Q: The target is a cupin 2 conserved barrel domain-containing protein from Onygenales: MSTQPAQRYITTHNSTGASVFDTTIPTTVPEIEFPGGQATLTVDYATEGFPTSLSDNRDIEIYKKHLATPPGIVLENGTVMRRVALKPGWTSPMYRTMSIDIGVIVDGSVELVLDSGESRLLNRGDVFVQRATMHKWRNASSTEPVTILGFIQPCAPLEVAGKLLEEEHPA

The starting binder is a nanobody: QLQLVESGGGLVQAGGSLRLSCTASGSVTAMGWFRQGPGKEREFVAVIYVRGGSAYYVDSVKGRFTISRDNAKNTLYLQMNSLKSEDTAVYYCAALTTGYYESSEYWGKGTRVTVSS

This is the structural model for those sequences.
Amino acid sequence: MSTQPAQRYITTHNSTGASVFDTTIPTTVPEIEFPGGQATLTVDYATEGFPTSLSDNRDIEIYKKHLATPPGIVLENGTVMRRVALKPGWTSPMYRTMSIDIGVIVDGSVELVLDSGESRLLNRGDVFVQRATMHKWRNASSTEPVTILGFIQPCAPLEVAGKLLEEEHPA
Amino acid sequence: QLQLVESGGGLVQAGGSLRLSCTASGSVTAMGWFRQGPGKEREFVAVIYVRGGSAYYVDSVKGRFTISRDNAKNTLYLQMNSLKSEDTAVYYCAALTTGYYESSEYWGKGTRVTVSS
């Protein structure tokens, strides 16, 4: 259960070239509740293209489109910055996205569980790099939520053990 | 399958007002309005998120249009004030449903708004 809206600040340039804060996008980031109410997310930014084009506020205009129609976990040809909160005691389904996911535990603790059976408890401040791995998140705390901040970028096709990996998740 | 039923379009004089509505048949994450004017591509108008009620608008309608929802009726509204000829378009209701991994978009059939000078 979220008691505070996420805040996100964007910087830009004014007509004289000085650095300022953007005011065209509210600092409160809309929250999306997943079915069943066990997790919430915000999409704090999203970009398209590499390198990212900042000219004429192109990146800000692209993000405005994503505010209108939020992307899924992986944005083809882009980056998604998302913040996910998991309720106490909840375990996600096992899944894979064809992406590199770089993130940090903002608050609380969570188990990152891989399909091999290996797991690691990640605490506040721990970072992770997931490379298209089949995994689930388990919040084993009976009382405390966990907040995970992640940056997700698509990966090129990946072959492992003679097989081309594919996206896998429950419907 | 989620269904969207729109109403409220019509002919109105410049400077006038209209209220569009759209009822969704099931749960949604966000609802919004897009429009397509003659010879133009479909453009975003406004969106409201169900959780928290945050709303966002395209710059050209800020201060003139207000998006809102009646949660009990699962109905989206767009109050359009100070209408201009450039607001003439077919207005489409859109809804977003969010699964854990992907989102689905649903669209209404559109309702025509004509702003006469």
């Amino acid at each position: 259960m979220s008691t505070q809206p996420a805040q996100r600040y964007i910087t830009t340039h004014n007509s004289t070239g000085a650095s300022v804060f953007d005011t065209t996008i509210p600092t409160t980031v809309p929250e999306i509740e997943f079915p069943g109410g066990q997790a919430t997310l915000t999409v704090d930014y999203a970009t398209e293209g590499f390198p990212t084009s900042l000219s004429d506020n192109r990146d800000i205009e692209i993000y405005k489109k994503h505010l209108a129609t939020p992307p899924g976990i992986v944005l083809e040809n882009g980056t998604v910055m998302r913040r996910v909160a998991l309720k106490p005691g909840w375990t996600s389904p096992m899944y894979r996205t064809m992406s590199i996911d770089i993130g940090v535990i903002v608050d609380g603790s969570v188990e990152l569980v891989l399909d091999s059976g290996e797991s690691r408890l990640l605490n506040r401040g721990d970072v992770f790099v997931q490379r298209a791995t089949m995994h689930k998140w388990r919040n084993a705390s009976s009382t405390e939520p966990v907040t995970i901040l992640g940056f997700i970028q698509p990966c090129a096709p990946l072959e492992v053990a003679g097989k081309l990996l594919e996206e896998e998740h429950p419907a | 399958q989620l269904q969207l039923v729109e109403s409220g379009g019509g002919l109105v004089q410049a400077g006038g007002s209209l209220r569009l509505s759209c009822t969704a048949s099931g749960s949604v994450t966000a609802m919004g309005w897009f429009r397509q004017g003659p010879g133009k591509e479909r453009e975003f108008v406004a969106v409201i998120y169900v959780r928290g009620g945050s709303a966002y608008y395209v710059d050209s309608v800020k201060g003139r249009f207000t998006i809102s929802r009646d949660n009990a009726k699962n109905t989206l509204y767009l109050q359009m004030n100070s209408l201009k000829s450039e607001d003439t378009a077919v207005y489409y209701c859109a809804a977003l449903t969010t699964g854990y991994y992907e989102s689905s978009e649903y669209w209404g059939k559109g309702t025509r708004v004509t702003v006469s000078s």

How does it sit?

A: Structures and binding changes alike are computer predictions, not laboratory measurements. Numbering is sequential along each chain, with no antibody scheme.

The nanobody covers mostly loops. Its T29, Y49, R51, Y56 and T98 line the target's stretch from P26 to F34, while its F44, V47, L96 and E105 meet target A68 to P70. Binder Y100 and Y101 reach an aromatic region including target W90 and Y95.

Q: What does T29P+Y56G do? Binder T29 touches target I32, and Y56 lies against target P26, P30 and L67, hydrogen-bonding to the T28 backbone.

A: Predicted binding is far weaker, and the binder cannot be placed reliably. Glycine removes a broad ring and proline restricts the backbone, so either could be responsible.

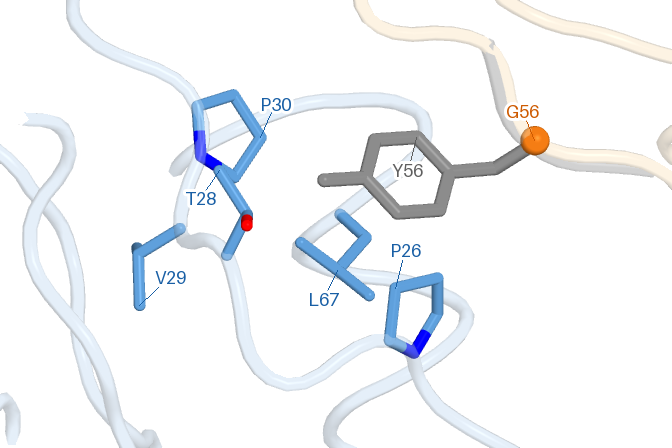
Y56G laid onto the parent's pose near target P26, P30 and L67, with the old side chain gray, the new one orange and target residues blue. Throughout, dashed lines are the polar contacts of just the one model drawn; the description keeps to bonds found in a majority of the models.

Q: And Y101I? That tyrosine touches target I73, P93, Y95, H169 and P170.

A: It weakens predicted binding, leaving no dependable pose. In this parent, isoleucine probably cannot span the surface the ring covers.

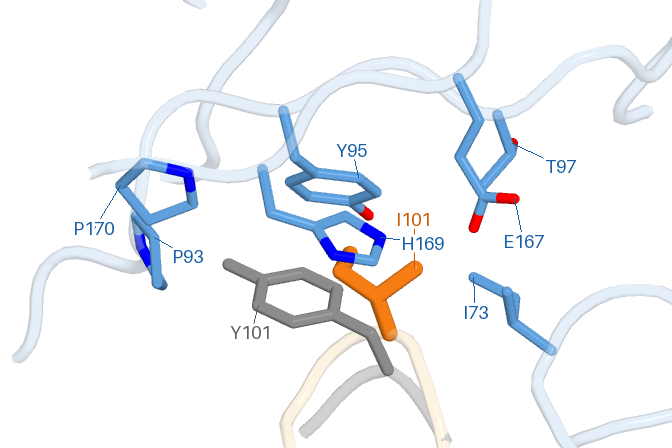
Y101I near target I73, P93, Y95, H169 and P170.

Q: What about L96T+T98V? Binder L96 rests on target P70, and T98 on target I32 and F34.

A: Predicted binding is far stronger, so this candidate becomes the parent, the design that further mutations build on. T96 keeps target P70, and V98 touches I32 and P70. Binder Y100 gains a hydrogen bond to the target's P35 backbone and S103 meets target P71, though Y101 leaves target I73. Valine may suit this nonpolar patch better than threonine, but neither mutation is tested alone.

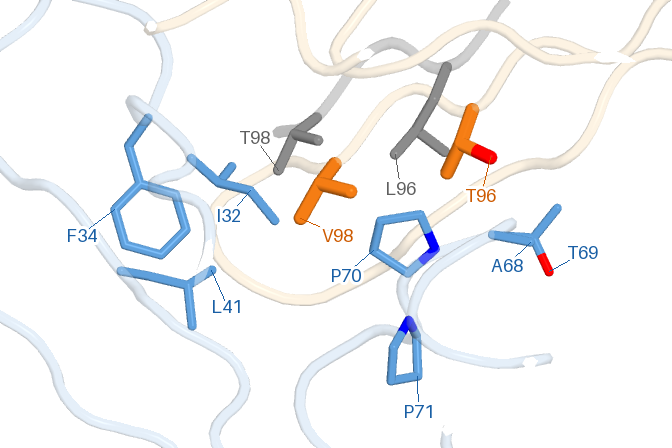
L96T+T98V near target I32, F34 and P70.

Q: How does Y56P fare, replacing the ring that contacts target P26, T28, P30 and L67?

A: Predicted binding is much weaker. Proline only grazes target P26, and binder R51 loses its salt bridge to target E31. This single mutation suggests that tyrosine's reach matters, although proline may also distort the backbone.

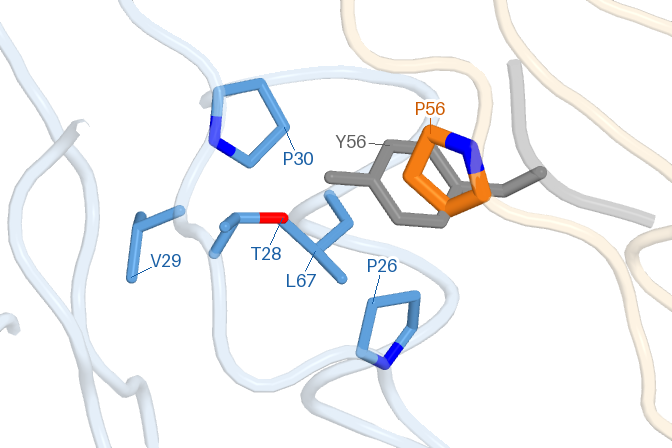
Y56P near target P26, T28, P30 and L67.

Q: Binder S54 only brushes target P30. What happens with S54T?

A: Predicted binding is about the same, and the parent stays. Threonine settles against P30, while binder Y101 loses target P93. A little extra contact here seems to count for little.

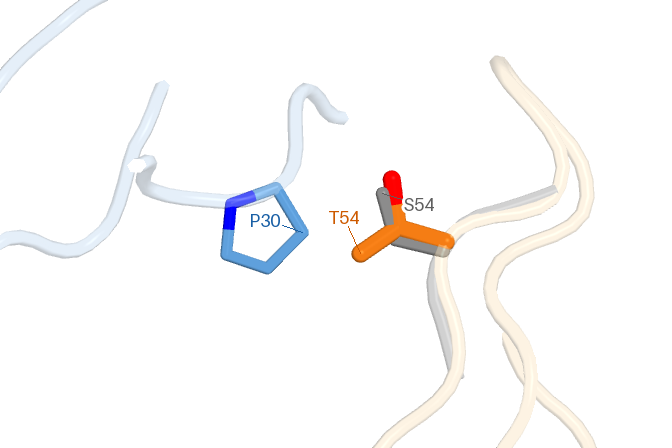
S54T beside target P30.

Q: And A30V+S54I? Binder A30 hardly reaches target P70, just as S54 hardly reaches target P30.

A: There is no real change in predicted binding, so neither is kept. Each larger side chain rests on its proline, while binder Y100 trades its bond to target P35 for contact with Y95. The gains and losses may cancel.

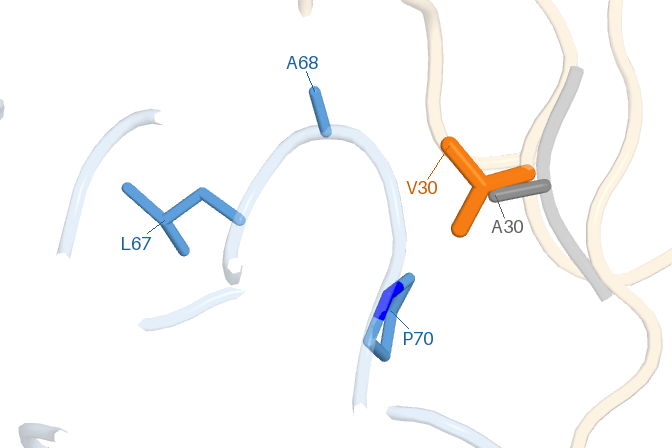
A30V near target L67, A68 and P70.

Q: What about Y56V+G99I? Y56 covers the patch around target P26 and P30, and G99 skims target F34 and P35.

A: The pair gives weaker predicted binding. I99 meets target P35, but V56 makes no lasting contact. Binder Y100 swaps its bond to target P35 for one to R82, and Y101 loses target P93 and Y95. The missing ring at 56 is a plausible cause, though I99 may also disturb its loop.

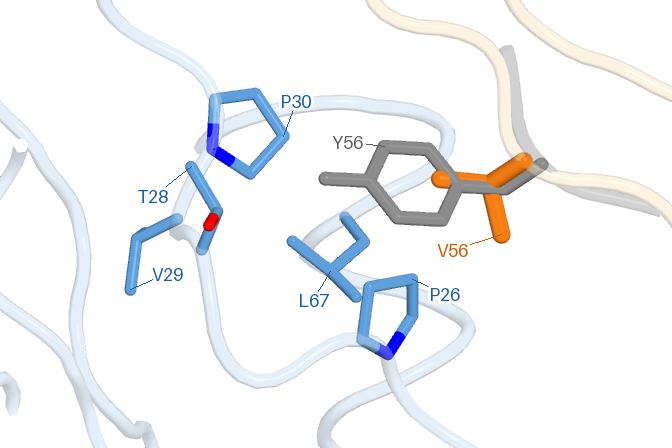
Y56V near target P26, P30 and L67.

Q: What does T29N do, where the threonine leans on target I32?

A: Predicted binding is stronger, making this the parent. N29 keeps I32 and adds a hydrogen bond to the target's E33 backbone, although binder V98 loses target P70. The amide probably reaches a backbone group that the shorter threonine cannot.

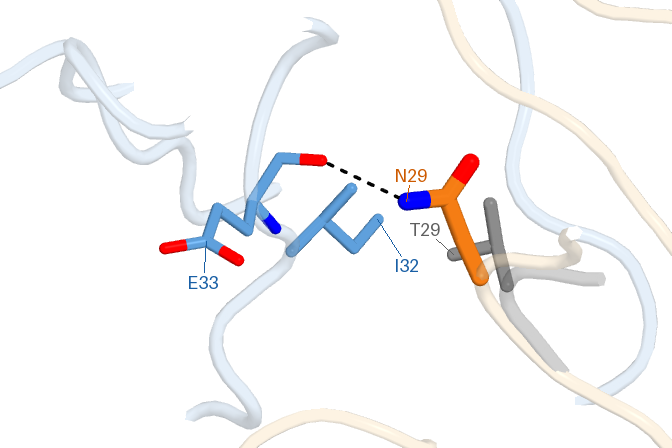
T29N beside target I32 and E33.

Q: And Y100V? Y100 now lies against target F34, P35 and W90 and bonds to the P35 backbone.

A: That makes predicted binding weaker. Valine retains only target F34. It has no hydroxyl for the bond and is presumably too short to reach W90.

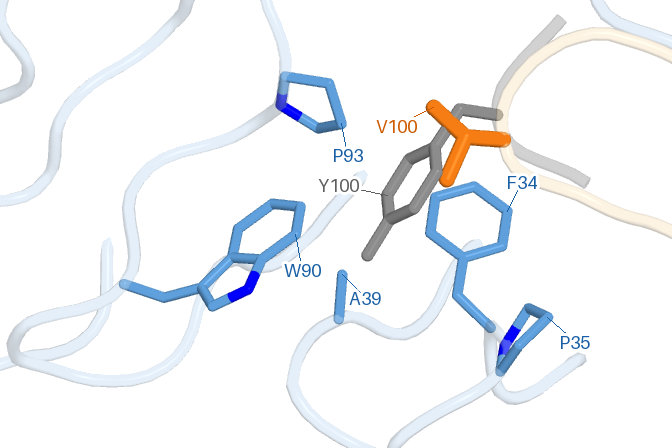
Y100V near target F34, P35 and W90.

Q: How about N29I+Y56A? N29 holds target I32 and the E33 backbone, and in this parent Y56 rests on target P26 and P30.

A: Predicted binding is far weaker, with no trustworthy pose to inspect. Isoleucine cannot make the amide's hydrogen bond and alanine lacks the ring, so both may contribute.

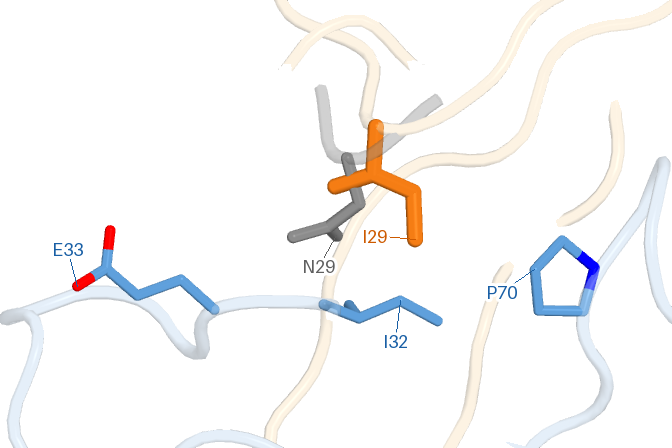
N29I near target I32, E33 and P70.

Q: What happens with Y49R+G99L? Y49 touches target P30, I32 and P70 and bonds to the L67 backbone, while G99 lightly contacts target F34 and P35.

A: This candidate's predicted binding is much weaker, and its placement is uncertain. A charged arginine probably suits that nonpolar cluster poorly, though leucine could also cost the loop its glycine flexibility.

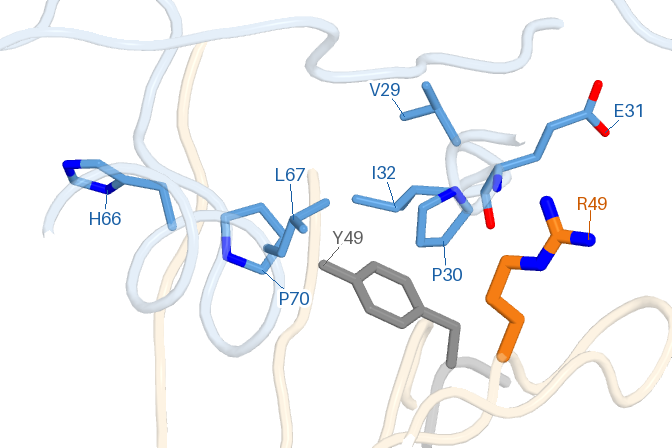
Y49R near target P30, I32, L67 and P70.

Q: And Y100N+E102N? Y100 engages target F34, P35 and W90, whereas E102 just grazes target G72 and H169.

A: Predicted binding comes out weaker. N100 only brushes target F34, P35 and I73, and N102 only G72. As with Y100V, losing the large ring is the likely cost, although the second mutation may share the blame.

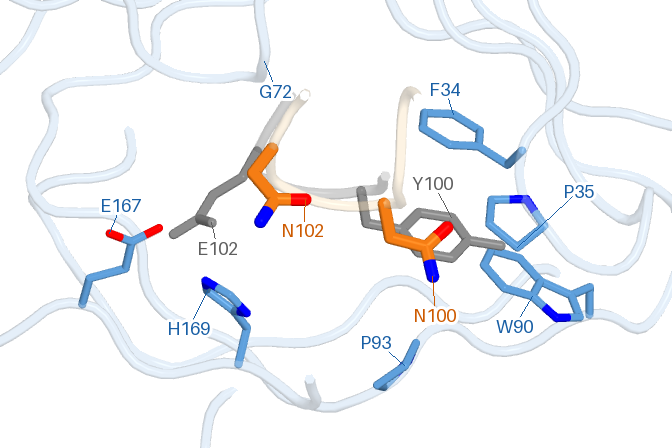
Y100N+E102N near target F34, P35, G72, W90 and H169.

Q: What about E102T alone, given the glutamate's faint contact with target G72 and H169?

A: It leaves predicted binding essentially unchanged and is not kept. Threonine skims target G72, E167 and H169, suggesting that this side chain is peripheral.

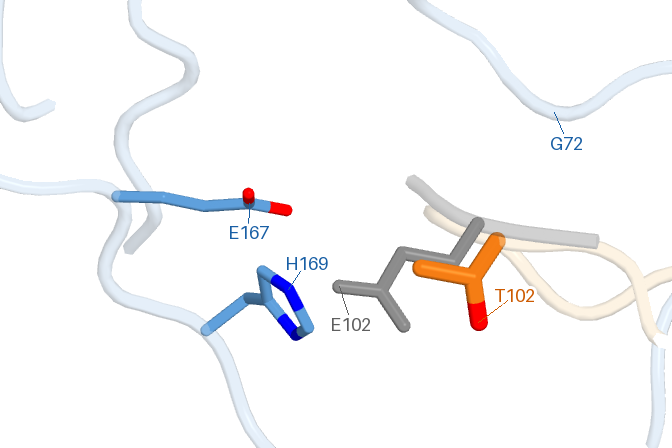
E102T near target G72, E167 and H169.

Q: How does A30V+E105V fare? A30 now rests on target P70, and E105 touches and hydrogen-bonds to target T69.

A: Predicted binding is stronger, and both mutations enter the parent. V30 sits on P70 and V105 on T69, without the hydrogen bond. Binder S103 also loses a bond to the target's G72 backbone, so the contacts do not explain the gain. A30V brings no gain alongside S54I in an earlier parent, but that does not isolate E105V.

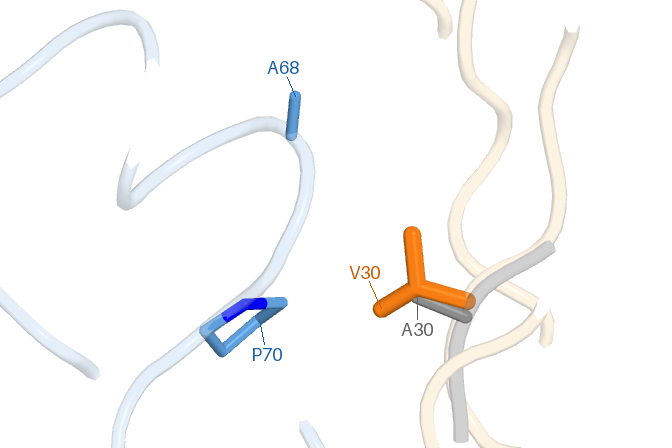
A30V beside target A68 and P70.

Q: What does R51M+S103W do? R51 forms salt bridges with target E31 and E33, and S103 touches target P71 and bonds to the P70 backbone.

A: Together they weaken predicted binding. W103 keeps the bond and spreads over target I32, F34, L41 and P70 to G72. M51 still touches both glutamates but cannot pair with their charges, and binder Y101 loses target Y95 and its backbone bond to I73. The lost salt bridges, or a loop shifted by tryptophan, may outweigh the added surface.

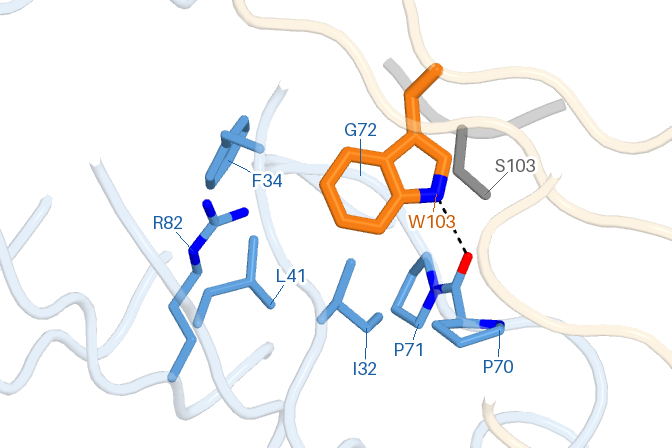
S103W near target I32, F34, L41 and P70 to G72.

Q: And Y49H+Y100F? Y49 lies among target P30, I32 and P70, and Y100 among target F34, P35 and W90. They bond to the L67 and P35 backbones, respectively.

A: Predicted binding is far weaker. H49 keeps its bond but loses target P70. F100 touches target F34, W90, S92 and Y95, but loses P35 and its bond. Even similar rings may fail to supply tyrosine's combination of size and hydroxyl, though the two effects cannot be separated.

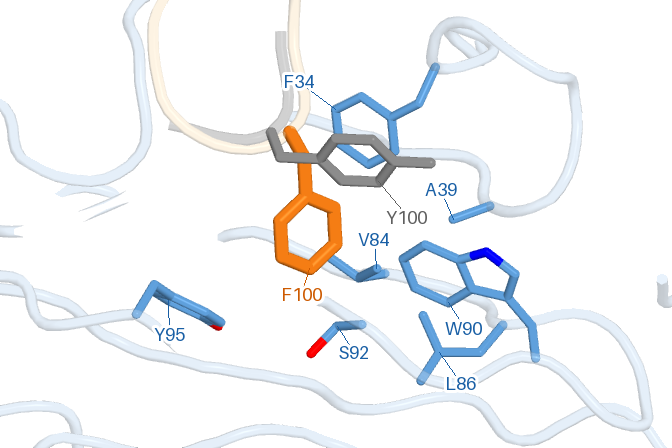
Y100F near target F34, W90, S92 and Y95.

Q: What about N29Y+T96V? N29 touches target I32 and bonds to the E33 backbone, and T96 sits on target P70.

A: The result is much weaker predicted binding. Y29 touches target I32, E33 and P35 without the hydrogen bond, and V96 touches target T69 and P70. Binder Y100 and S103 lose their packing against target P35 and P71, respectively. The lost bond or crowding near P35 could explain it, as could removing T96's hydroxyl.

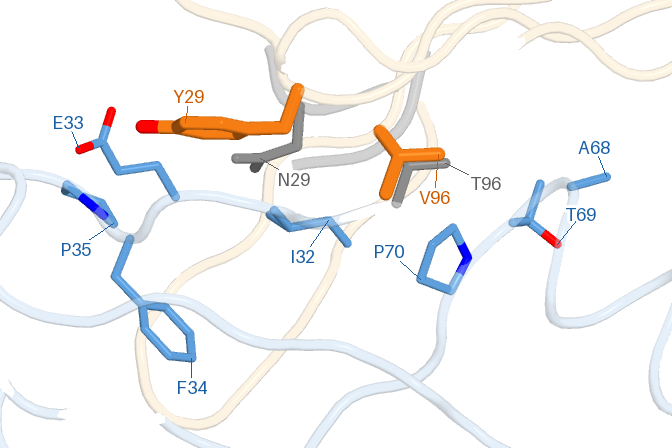
N29Y+T96V near target I32, E33, P35, T69 and P70.

Q: And Y101V+S103R? Y101 touches target Y95, H169 and P170, with a backbone bond to I73. S103 touches target P71 and bonds to the P70 backbone.

A: Predicted binding holds about level, so the parent stays. V101 touches target Y95, T97, E167 and H169 but loses the I73 bond. R103 bonds to the target's T69 and P70 backbones, and binder E102 bonds to target H169. Since Y101I alone weakens predicted binding in the starting design, these new bonds may be compensating for the missing ring.

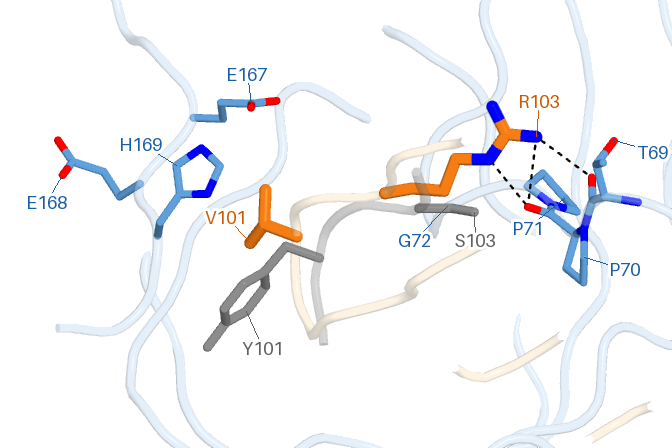
Y101V+S103R near target T69, P70, E167 and H169.

Q: Which design comes out best overall?

A: The one carrying T29N+A30V+L96T+T98V+E105V, with a confidently modelled interface and far stronger predicted binding than the start: QLQLVESGGGLVQAGGSLRLSCTASGSVNVMGWFRQGPGKEREFVAVIYVRGGSAYYVDSVKGRFTISRDNAKNTLYLQMNSLKSEDTAVYYCAATTVGYYESSVYWGKGTRVTVSS

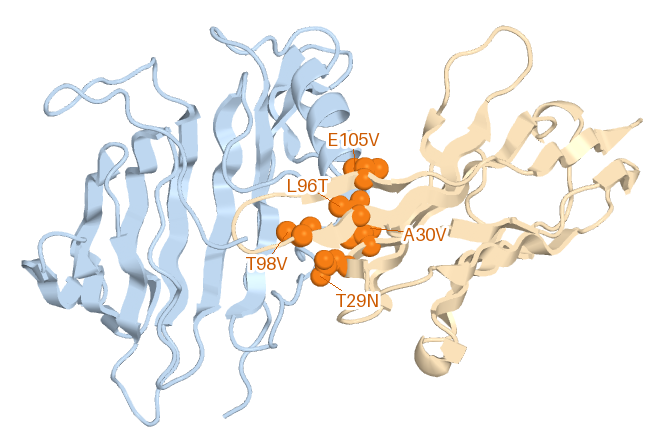
The final complex, with the target pale blue, the binder pale orange and side chains that differ from the start as orange spheres.

Q: So what does this target want from a binder?

A: The predictions favor nonpolar contact with its proline-rich loops, combined with hydrogen bonds to their backbone. On the binder, that means tyrosine at 49 against target P30, I32 and P70, at 56 against P26 and P30, and at 100 against F34, P35 and W90. They favor asparagine at 29 for the target's E33 backbone, and probably arginine at 51 for target E31 and E33.

Compact binder residues V30, T96, V98 and V105 suit the surface around target I32, T69 and P70, though the evidence comes from paired mutations. Binder positions 54 and 102 tolerate some change, and Y101 appears replaceable only with compensation.

The predictions argue against shrinking the tyrosines at 49, 56 and 100, and against adding bulk at the expense of a hydrogen bond or salt bridge. Touching more of this target does not by itself make predicted binding stronger.